# Side-chain changes at a nanobody interface with a Cx9C domain protein

A helical glutamine is the meeting point of this site: all three complementarity-determining regions (CDRs) of the starting nanobody touch it. It belongs to the target, the IMS import disulfide relay-system CHCH-CHCH-like Cx9C domain-containing protein from Tremellomycetes.

Target sequence: MDLSYNVVAANCATQMAKYQECVLKNQAGDWNQICRPEGRALAACADAAVPHLAELKASCAEQIATYRQCLEKHSSQPDEVISKNCGGLMKTLWECTEKTVADIEKREAGEKKLI

Starting nanobody: EVQLVESGGGLVQAGGSLRLSCAASGFTVEYNHMDWYRQAPGKQRVVVASIRIGDKTSYSNSVKGRFTISRDNAKNTVYLQMNSLKPEDTAVYYCAAPVPDLLIGRGYQYWGQGTQVTVSS

Folding the sequences together gives this model.
């Protein structure tokens, strides 16, 4: 599955523009918190537009929640501290997403054989 | 995975020019806010140029009229053309972008590794 930004940009341009403008206005502050409504709207559009994204989120929900919680715990710290403390959780999440994508691709390959 | 890779730095005499490049992957520069920052030794990183959706640009007062930010959407690359360089422009230059992560449901500020620019008097 391609989580490429291109699919979101092509289908969710309005939501992307609103998100980016909010981040720009709040760059010096806590823009993740301030721009949460814009981020939620973009994510909702992406779930509808990106094939299998909602399934991927459901399959890896625990890994997503654990990694997000780590990032929130360390949100005020330098990137190298975040990477040191949360990097193992990011790797675990990446492994889940790779497995889920592989399973989806295998399922779709089997479906195409019926043609 | 988001990556930003800067290149084009080096040593140049005052009054000279350099063009920095920032090759992006994992997101589309056309639909994202992109910045160039610099960090002089012992100082904080500061933004010097920005480009946003619709190719609207902004510059810090210290570089306005001398630096130009641009992008090539086909190459997914952002540039910083630096003219009339001064010794005080000596710094590590970083490309940066706030990229939403649709899986995690939040944005991240991504940084390249930086490229050194040294302006001799």
């Amino acid at each position: 599955m391609d989580l490429s930004y291109n699919v979101v940009a092509a289908n969710c341009a309005t939501q992307m523009a609103k998100y980016q403008e909010c981040v720009l206005k709040n760059q010096a502050g806590d823009w993740n918190q301030i721009c949460r409504p814009e981020g939620r709207a973009l994510a909702a559009c992406a779930d509808a537009a990106v094939p299998h994204l909602a399934e991927l989120k459901a399959s890896c929900a625990e890994q997503i929640a654990t990694y997000r919680q780590c990032l929130e715990k360390h949100s005020s710290q330098p990137d190298e501290v975040i990477s040191k403390n949360c990097g193992g959780l990011m790797k675990t999440l990446w492994e889940c997403t790779e497995k889920t994508v592989a399973d989806i691709e295998k399922r779709e390959a089997g479906e195409k054989k019926l043609i | 995975e988001v990556q930003l890779v800067e290149s084009g730095g080096g040593l140049v005499q005052a009054g000279g020019s350099l063009r920095l490049s920032c090759a992006a992957s994992g997101f589309t520069v056309e639909y994202n806010h992109m910045d160039w920052y610099r960090q002089a030794p012992g100082k904080q990183r500061v933004v010097v140029a920005s480009i946003r959706i619709g190719d609207k640009t902004s510059y810090s007062n210290s570089v306005k009229g001398r630096f130009t930010i641009s992008r090539d959407n086909a190459k997914n690359t952002v540039y910083l053309q630096m003219n009339s360089l001064k010794p005080e422009d000596t710094a590590v230059y970083y490309c940066a972008a706030p990229v939403p992560d649709l899986l995690i449901g939040r944005g991240y500020q991504y940084w390249g590794q930086g490229t050194q620019v040294t302006v001799s008097s």

All structures and binding effects described here are computed, not measured. Numbering is sequential along each chain and follows no antibody scheme. Every mutation is made in the binder, on the best design so far, called the working design.

## Ile53Val

Ile53 in CDR2 rests against target Ala17 and Gln20. Compared with the working design, the Ile53Val variant is predicted to bind far worse. It cannot be placed reliably on the target, so no contacts explain the loss, though valine may be too short to fill this patch. Ile53 stays.

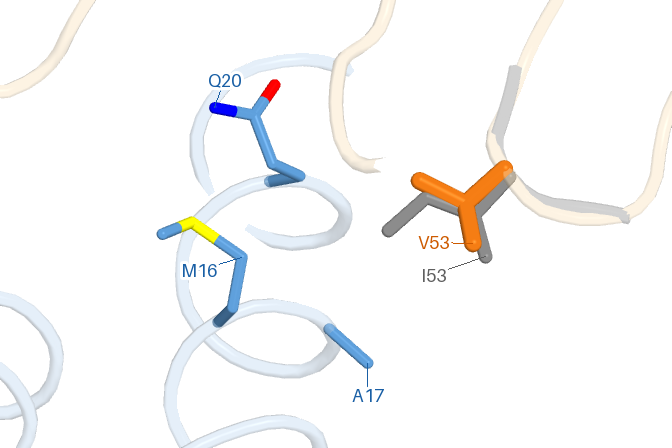
Ile53Val laid onto the earlier design's pose, with the old side chain gray, the new one orange, and target Met16, Ala17 and Gln20 blue. Throughout, dashed lines are the polar contacts of just the one model drawn; the discussion ignores those that don't recur across predictions.

## Arg52Ile

Arg52 in CDR2 forms a salt bridge with target Glu21 and touches Leu24. According to the model, Arg52Ile probably enhances recognition, and it enters the working design. Isoleucine lies against target Gln20, while CDR1 gains packing with target Asn6, Val23 and Gln27 and loses some contacts with Tyr5 and Asn6. A compact hydrophobe may seat these loops well enough to outweigh the lost salt bridge.

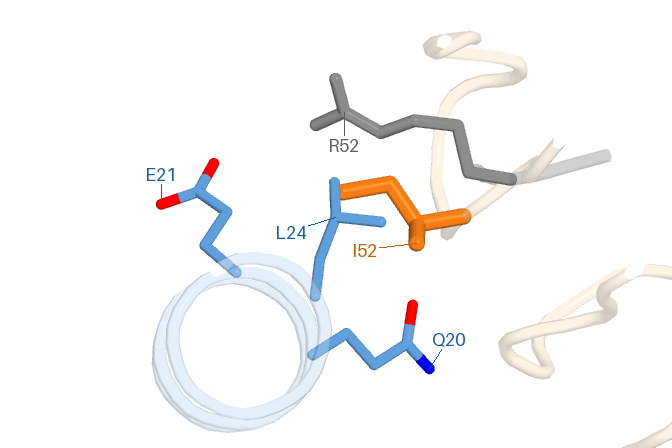
Arg52Ile beside target Gln20, Glu21 and Leu24.

## Ser50Asp

Ser50 in CDR2 only grazes target Leu24 and Gln27. Set against the working design, Ser50Asp is computed to bind more weakly and is dropped. Aspartate meets Leu24 and hydrogen-bonds to Gln27, but binder Ser58 and His33 lose their respective packing on those residues. Partly burying a charge may cost more than the bond returns.

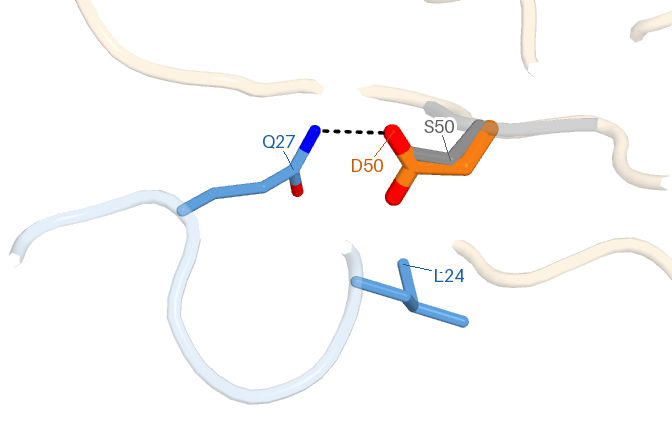
Ser50Asp beside target Leu24 and Gln27.

## Asn32Met

Binder Asn32 in CDR1 leans on target Tyr5. If Asn32Met is introduced, the nanobody is expected to be an equally good partner. Methionine keeps the same contact, suggesting that the amide is dispensable here. The working design is unchanged.

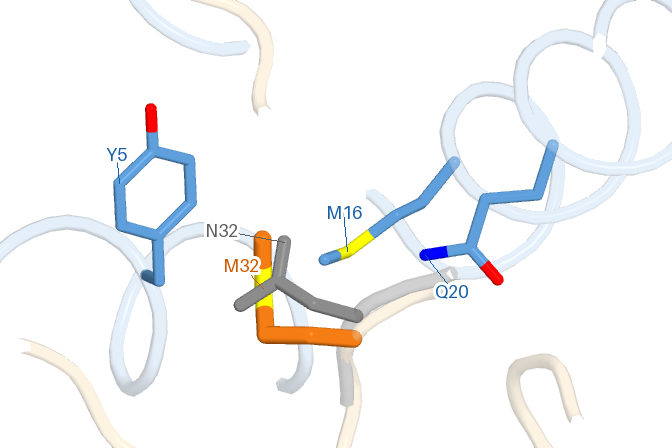
Asn32Met with target Tyr5, Met16 and Gln20.

## Ser58Thr and Leu103Ile

Ser58 in CDR2 touches target Leu24, and Leu103 in CDR3 sits against target Leu56 and Ile64. With Ser58Thr and Leu103Ile together, predicted binding is equivalent, and neither is kept. Threonine only brushes Leu24, while isoleucine retains both partners and adds target Leu3. These conservative changes may be individually neutral or may offset each other.

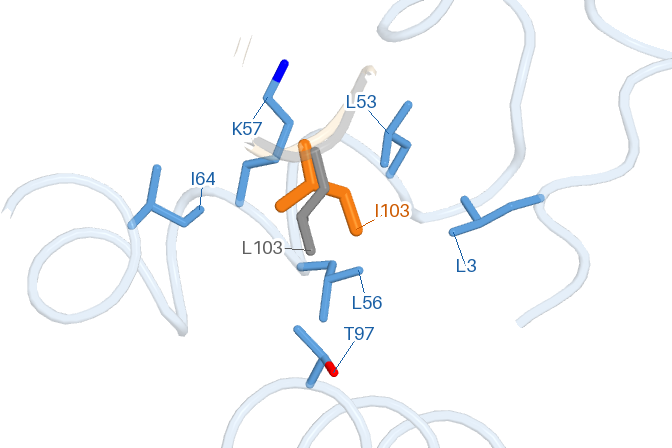
Leu103Ile among target Leu3, Leu56 and Ile64.

## Tyr108Ala

Tyr108 in CDR3 makes marginal contact with target Trp31 and Asp79. In the model, Tyr108Ala probably leaves recognition intact. Alanine just reaches Trp31, and the tyrosine seems to contribute little overall. The mutation is not adopted.

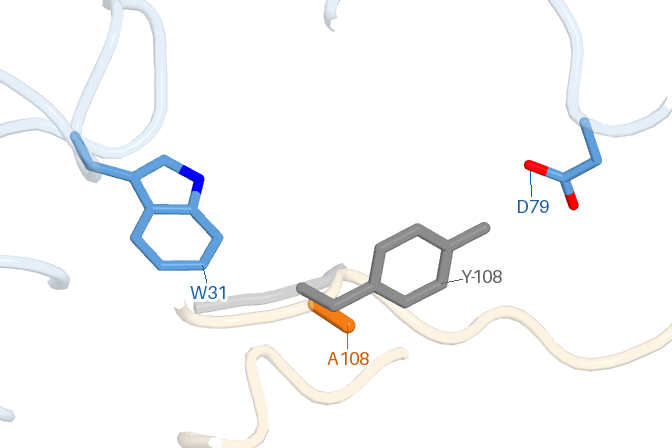
Tyr108Ala near target Trp31 and Asp79.

## Ser50Val

Ser50Val replaces the CDR2 serine that skims target Leu24 and Gln27. Variant and working design are predicted to bind alike, so serine stays. Valine settles against Leu24, and binder Tyr37 gains a hydrogen bond to Gln27. The tolerance of valine suggests that aspartate's difficulty is its charge more than its size.

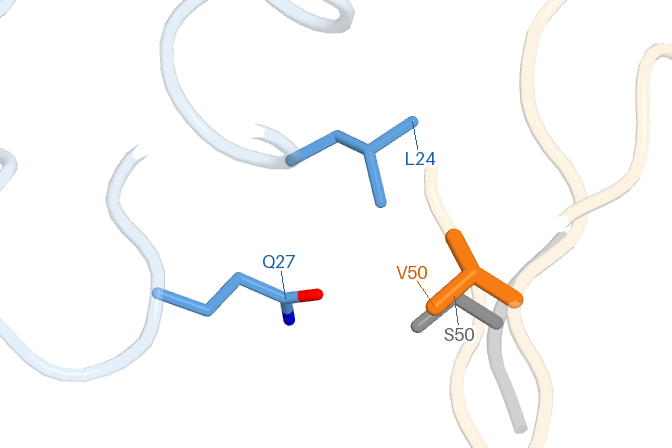
Ser50Val beside target Leu24 and Gln27.

## Pro100Phe

Pro100 in CDR3 lies against target Tyr19. With Pro100Phe built in, the nanobody is expected to be a tighter partner, and this becomes the working design. Phenylalanine keeps Tyr19 and reaches target Gly39, whose lack of a side chain plausibly leaves room for the ring. Elsewhere, binder Tyr31 gains a hydrogen bond to target Asn6, and binder Ile52 and Leu102 pick up target Glu21 and Ala46, respectively.

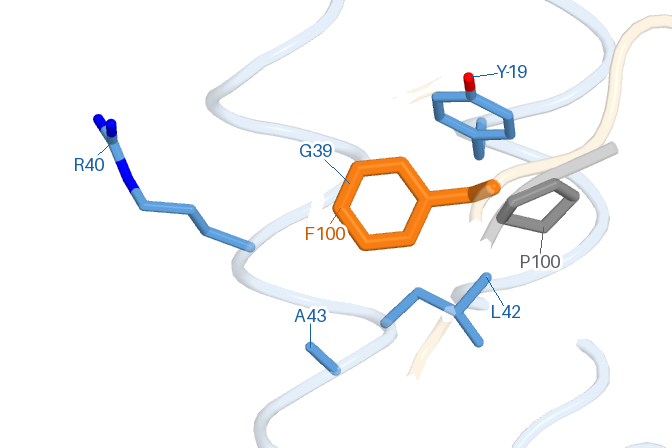
Pro100Phe among target Tyr19, Gly39, Leu42 and Ala43.

## His33Leu and Ser58Asp

His33 in CDR1 contacts target Gln20, Val23 and Leu24 and hydrogen-bonds to Gln27; Ser58 in CDR2 touches Leu24. Computed binding for His33Leu with Ser58Asp matches that of the working design, which stands. Leucine gives up Gln27 but keeps the other partners and adds a backbone hydrogen bond with Gln20, while aspartate still touches Leu24. The histidine's hydrogen bond appears replaceable in this pairing.

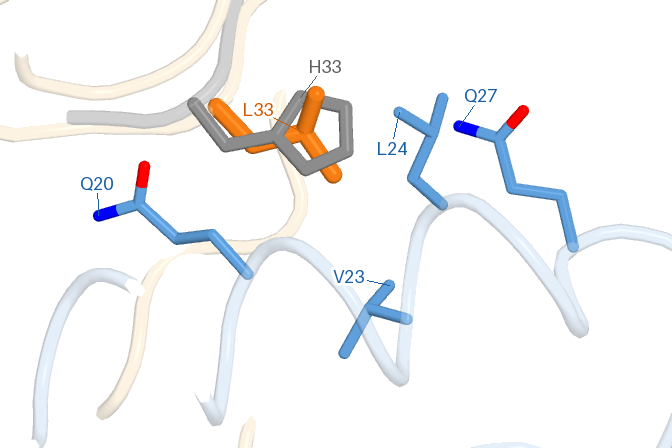
His33Leu with target Gln20, Val23, Leu24 and Gln27.

## Pro98Val

Pro98 in CDR3 nestles against target Val23 and Trp31. The model indicates that Pro98Val probably preserves recognition without improving it, so it is set aside. Valine, similarly small and nonpolar, keeps both contacts. Binder Gly107 gains a backbone hydrogen bond to target Tyr19 while binder Arg106 loses target Leu71, perhaps an even trade.

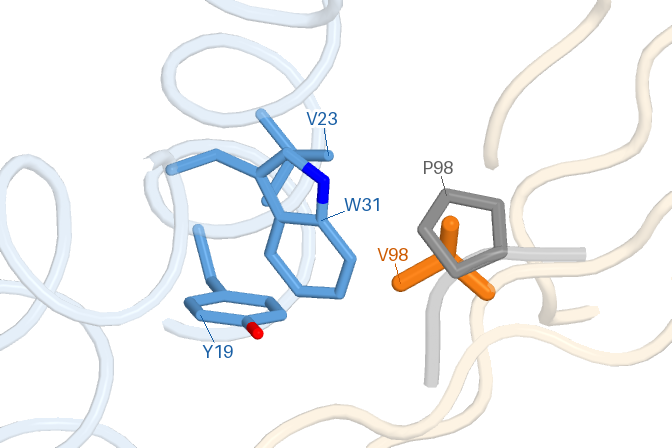
Pro98Val beside target Tyr19, Val23 and Trp31.

## Asn32Val and Gly105Arg

Binder Asn32 touches target Tyr5, whereas Gly105 in CDR3 has no consistent partner. The variant carrying Asn32Val and Gly105Arg is predicted to bind more weakly and is discarded. Valine keeps Tyr5 and arginine reaches target Ala43, but binder Tyr31 loses its hydrogen bond to target Asn6, and binder Ile104 its packing against target Arg68. Replacing a flexible glycine may strain CDR3, although neither mutation can be blamed alone.

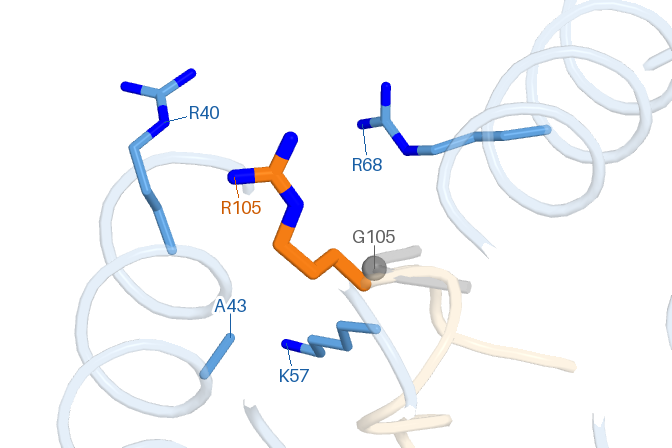
Gly105Arg near target Arg40, Ala43, Lys57 and Arg68.

## Ile104Leu

Ile104 in CDR3 contacts target Tyr67 and Arg68, with a backbone hydrogen bond to the latter. If Ile104Leu is introduced, the target is expected to find an unchanged partner, and isoleucine stays. Leucine loses the packing on Arg68 but preserves Tyr67 and the backbone bond, which may matter more than side-chain branching.

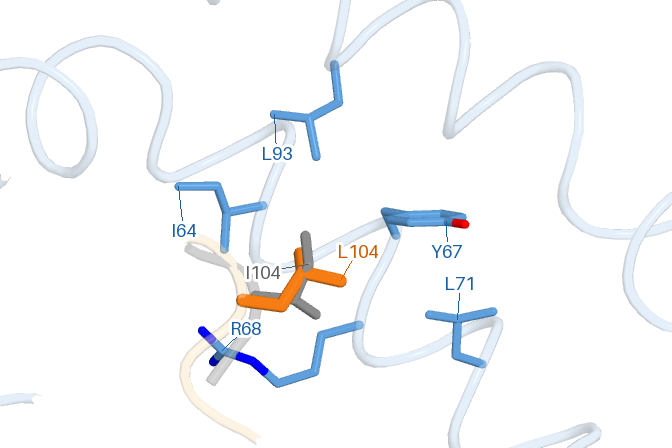
Ile104Leu among target Ile64, Tyr67, Arg68 and Leu71.

## Ser50Arg and Leu103Asp

Binder Ser50 lies at the edge of target Leu24 and Gln27, and binder Leu103 presses on target Leu56 and Ile64. With Ser50Arg and Leu103Asp, modelled binding is far worse, and both are rejected. Arginine hydrogen-bonds to Gln27, aspartate scarcely reaches target Leu3, Lys57 and Ile64, and binder Tyr31 loses target Tyr5 and Asn6. A carboxylate in a hydrophobic patch is a likely cause, but the bulky arginine may contribute.

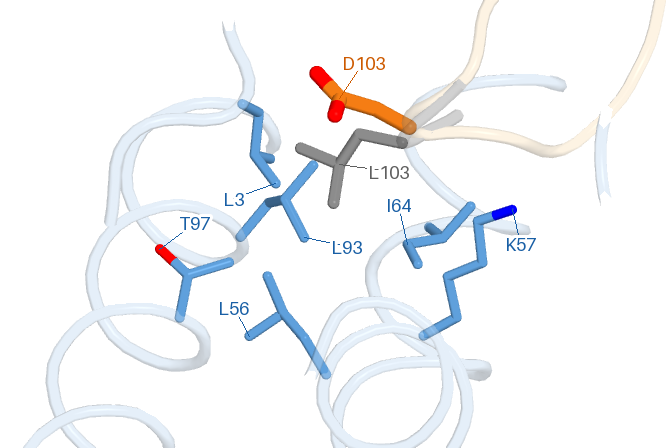
Leu103Asp among target Leu3, Leu56, Lys57 and Ile64.

## Pro98Val and Tyr108Phe

In CDR3, Pro98 contacts target Val23 and Trp31, while Tyr108 brushes target Trp31 and Asp79. Per the model, Pro98Val with Tyr108Phe probably enhances recognition, and both are carried forward. Valine keeps proline's partners, and phenylalanine meets target Leu71. Among other shifts, binder Leu103 gains target Thr97 and binder Gly107 bonds to target Tyr19. Since Pro98Val alone is predicted to be neutral, the gain seems to need Tyr108Phe, alone or in combination. Losing the hydroxyl may let the ring settle on a nonpolar surface.

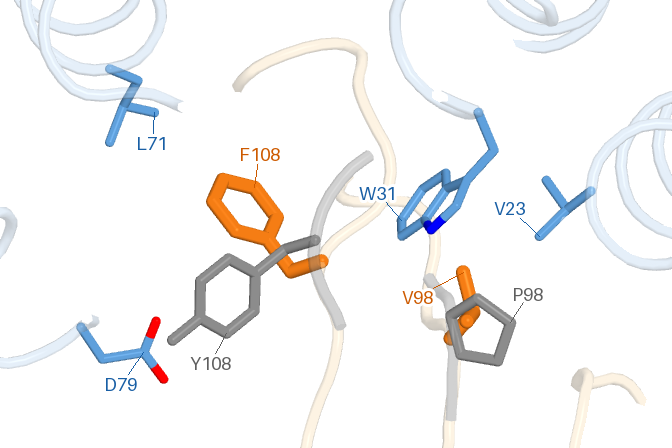
Pro98Val and Tyr108Phe with target Val23, Trp31, Leu71 and Asp79.

## Ile53Leu and Val99Tyr

Ile53 in CDR2 covers target Met16, Ala17 and Gln20, with a backbone hydrogen bond to Gln20; Val99 in CDR3 grazes target Tyr5. The variant combining Ile53Leu and Val99Tyr is computed to bind like the working design and is not retained. Leucine keeps the bond and shifts its packing from Gln20 to target Ala13, while tyrosine rests on Tyr5. Unlike valine, leucine preserves the bulk at position 53, which may explain the tolerance, though Tyr99 could be compensating.

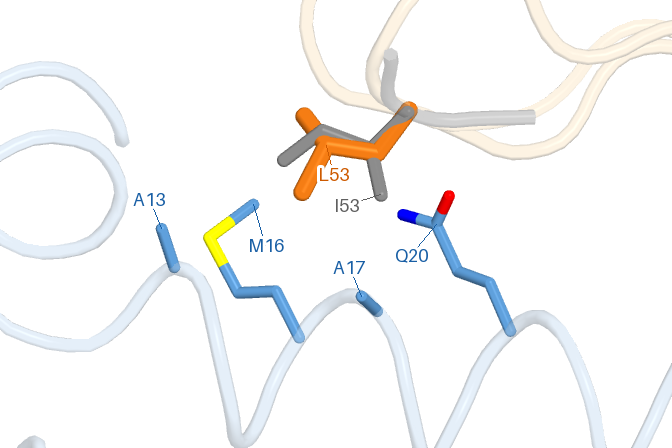
Ile53Leu beside target Ala13, Met16, Ala17 and Gln20.

## Asp35Ser and Leu102Phe

Asp35 in CDR1 hydrogen-bonds to target Gln27, and Leu102 in CDR3 touches target Tyr5 and Val8. Given Asp35Ser and Leu102Phe, the nanobody is expected to be neither a tighter nor a looser partner, so neither is kept. Serine maintains the bond, and phenylalanine adds target Leu42 and Ala46. Losses elsewhere, including the backbone bond from binder Gly107 to target Asn32, may cancel any gain.

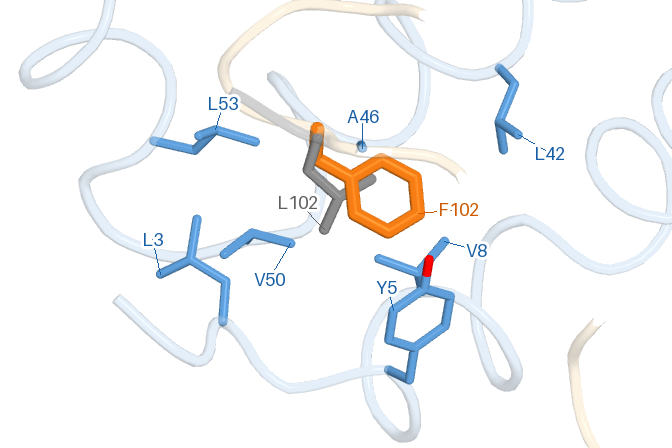
Leu102Phe among target Tyr5, Val8, Leu42 and Ala46.

## The design with Arg52Ile, Pro98Val, Pro100Phe and Tyr108Phe

The best design overall carries these four mutations. It is predicted to bind far better than the starting nanobody, and its interface is modelled with confidence.

Final sequence: EVQLVESGGGLVQAGGSLRLSCAASGFTVEYNHMDWYRQAPGKQRVVVASIIIGDKTSYSNSVKGRFTISRDNAKNTVYLQMNSLKPEDTAVYYCAAVVFDLLIGRGFQYWGQGTQVTVSS

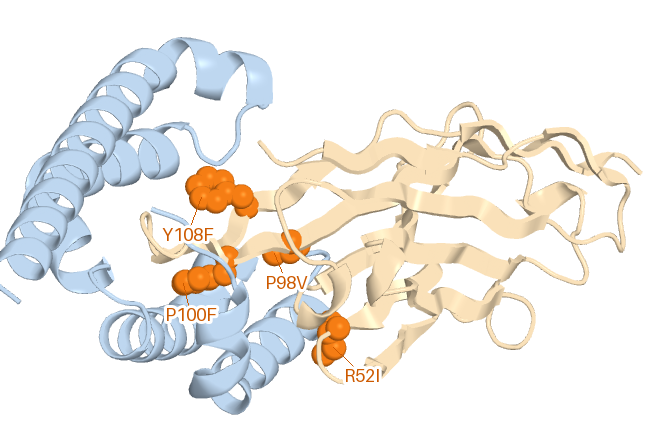
The final complex, with the target pale blue, the binder pale orange and the side chains that differ from the start as orange spheres.

## What the target wants from a binder

The predictions favor a largely hydrophobic CDR3. Phenylalanine suits binder position 100, against target Tyr19, Gly39, Leu42 and Ala43. It also suits position 108, against target Leu71, when paired with valine at 98. Aliphatic side chains at binder positions 103 and 104 cover target Leu56, Ile64 and Tyr67, with backbone bonds securing the loop at target Arg68.

Around target Gln20, the models prefer isoleucine to arginine at binder position 52 and a hydrophobe of isoleucine's size at 53. In CDR1, Tyr31 holds target Asn6, and His33 and Asp35 engage target Gln27, though the latter two binder residues appear replaceable.

The predictions disfavor shortening binder residue 53 and placing aspartate at 50. Paired mutations also warn, less specifically, against Ser50Arg with Leu103Asp and Asn32Val with Gly105Arg. Added contacts alone do not ensure better predicted binding, since a gain at one position often accompanies a loss at another.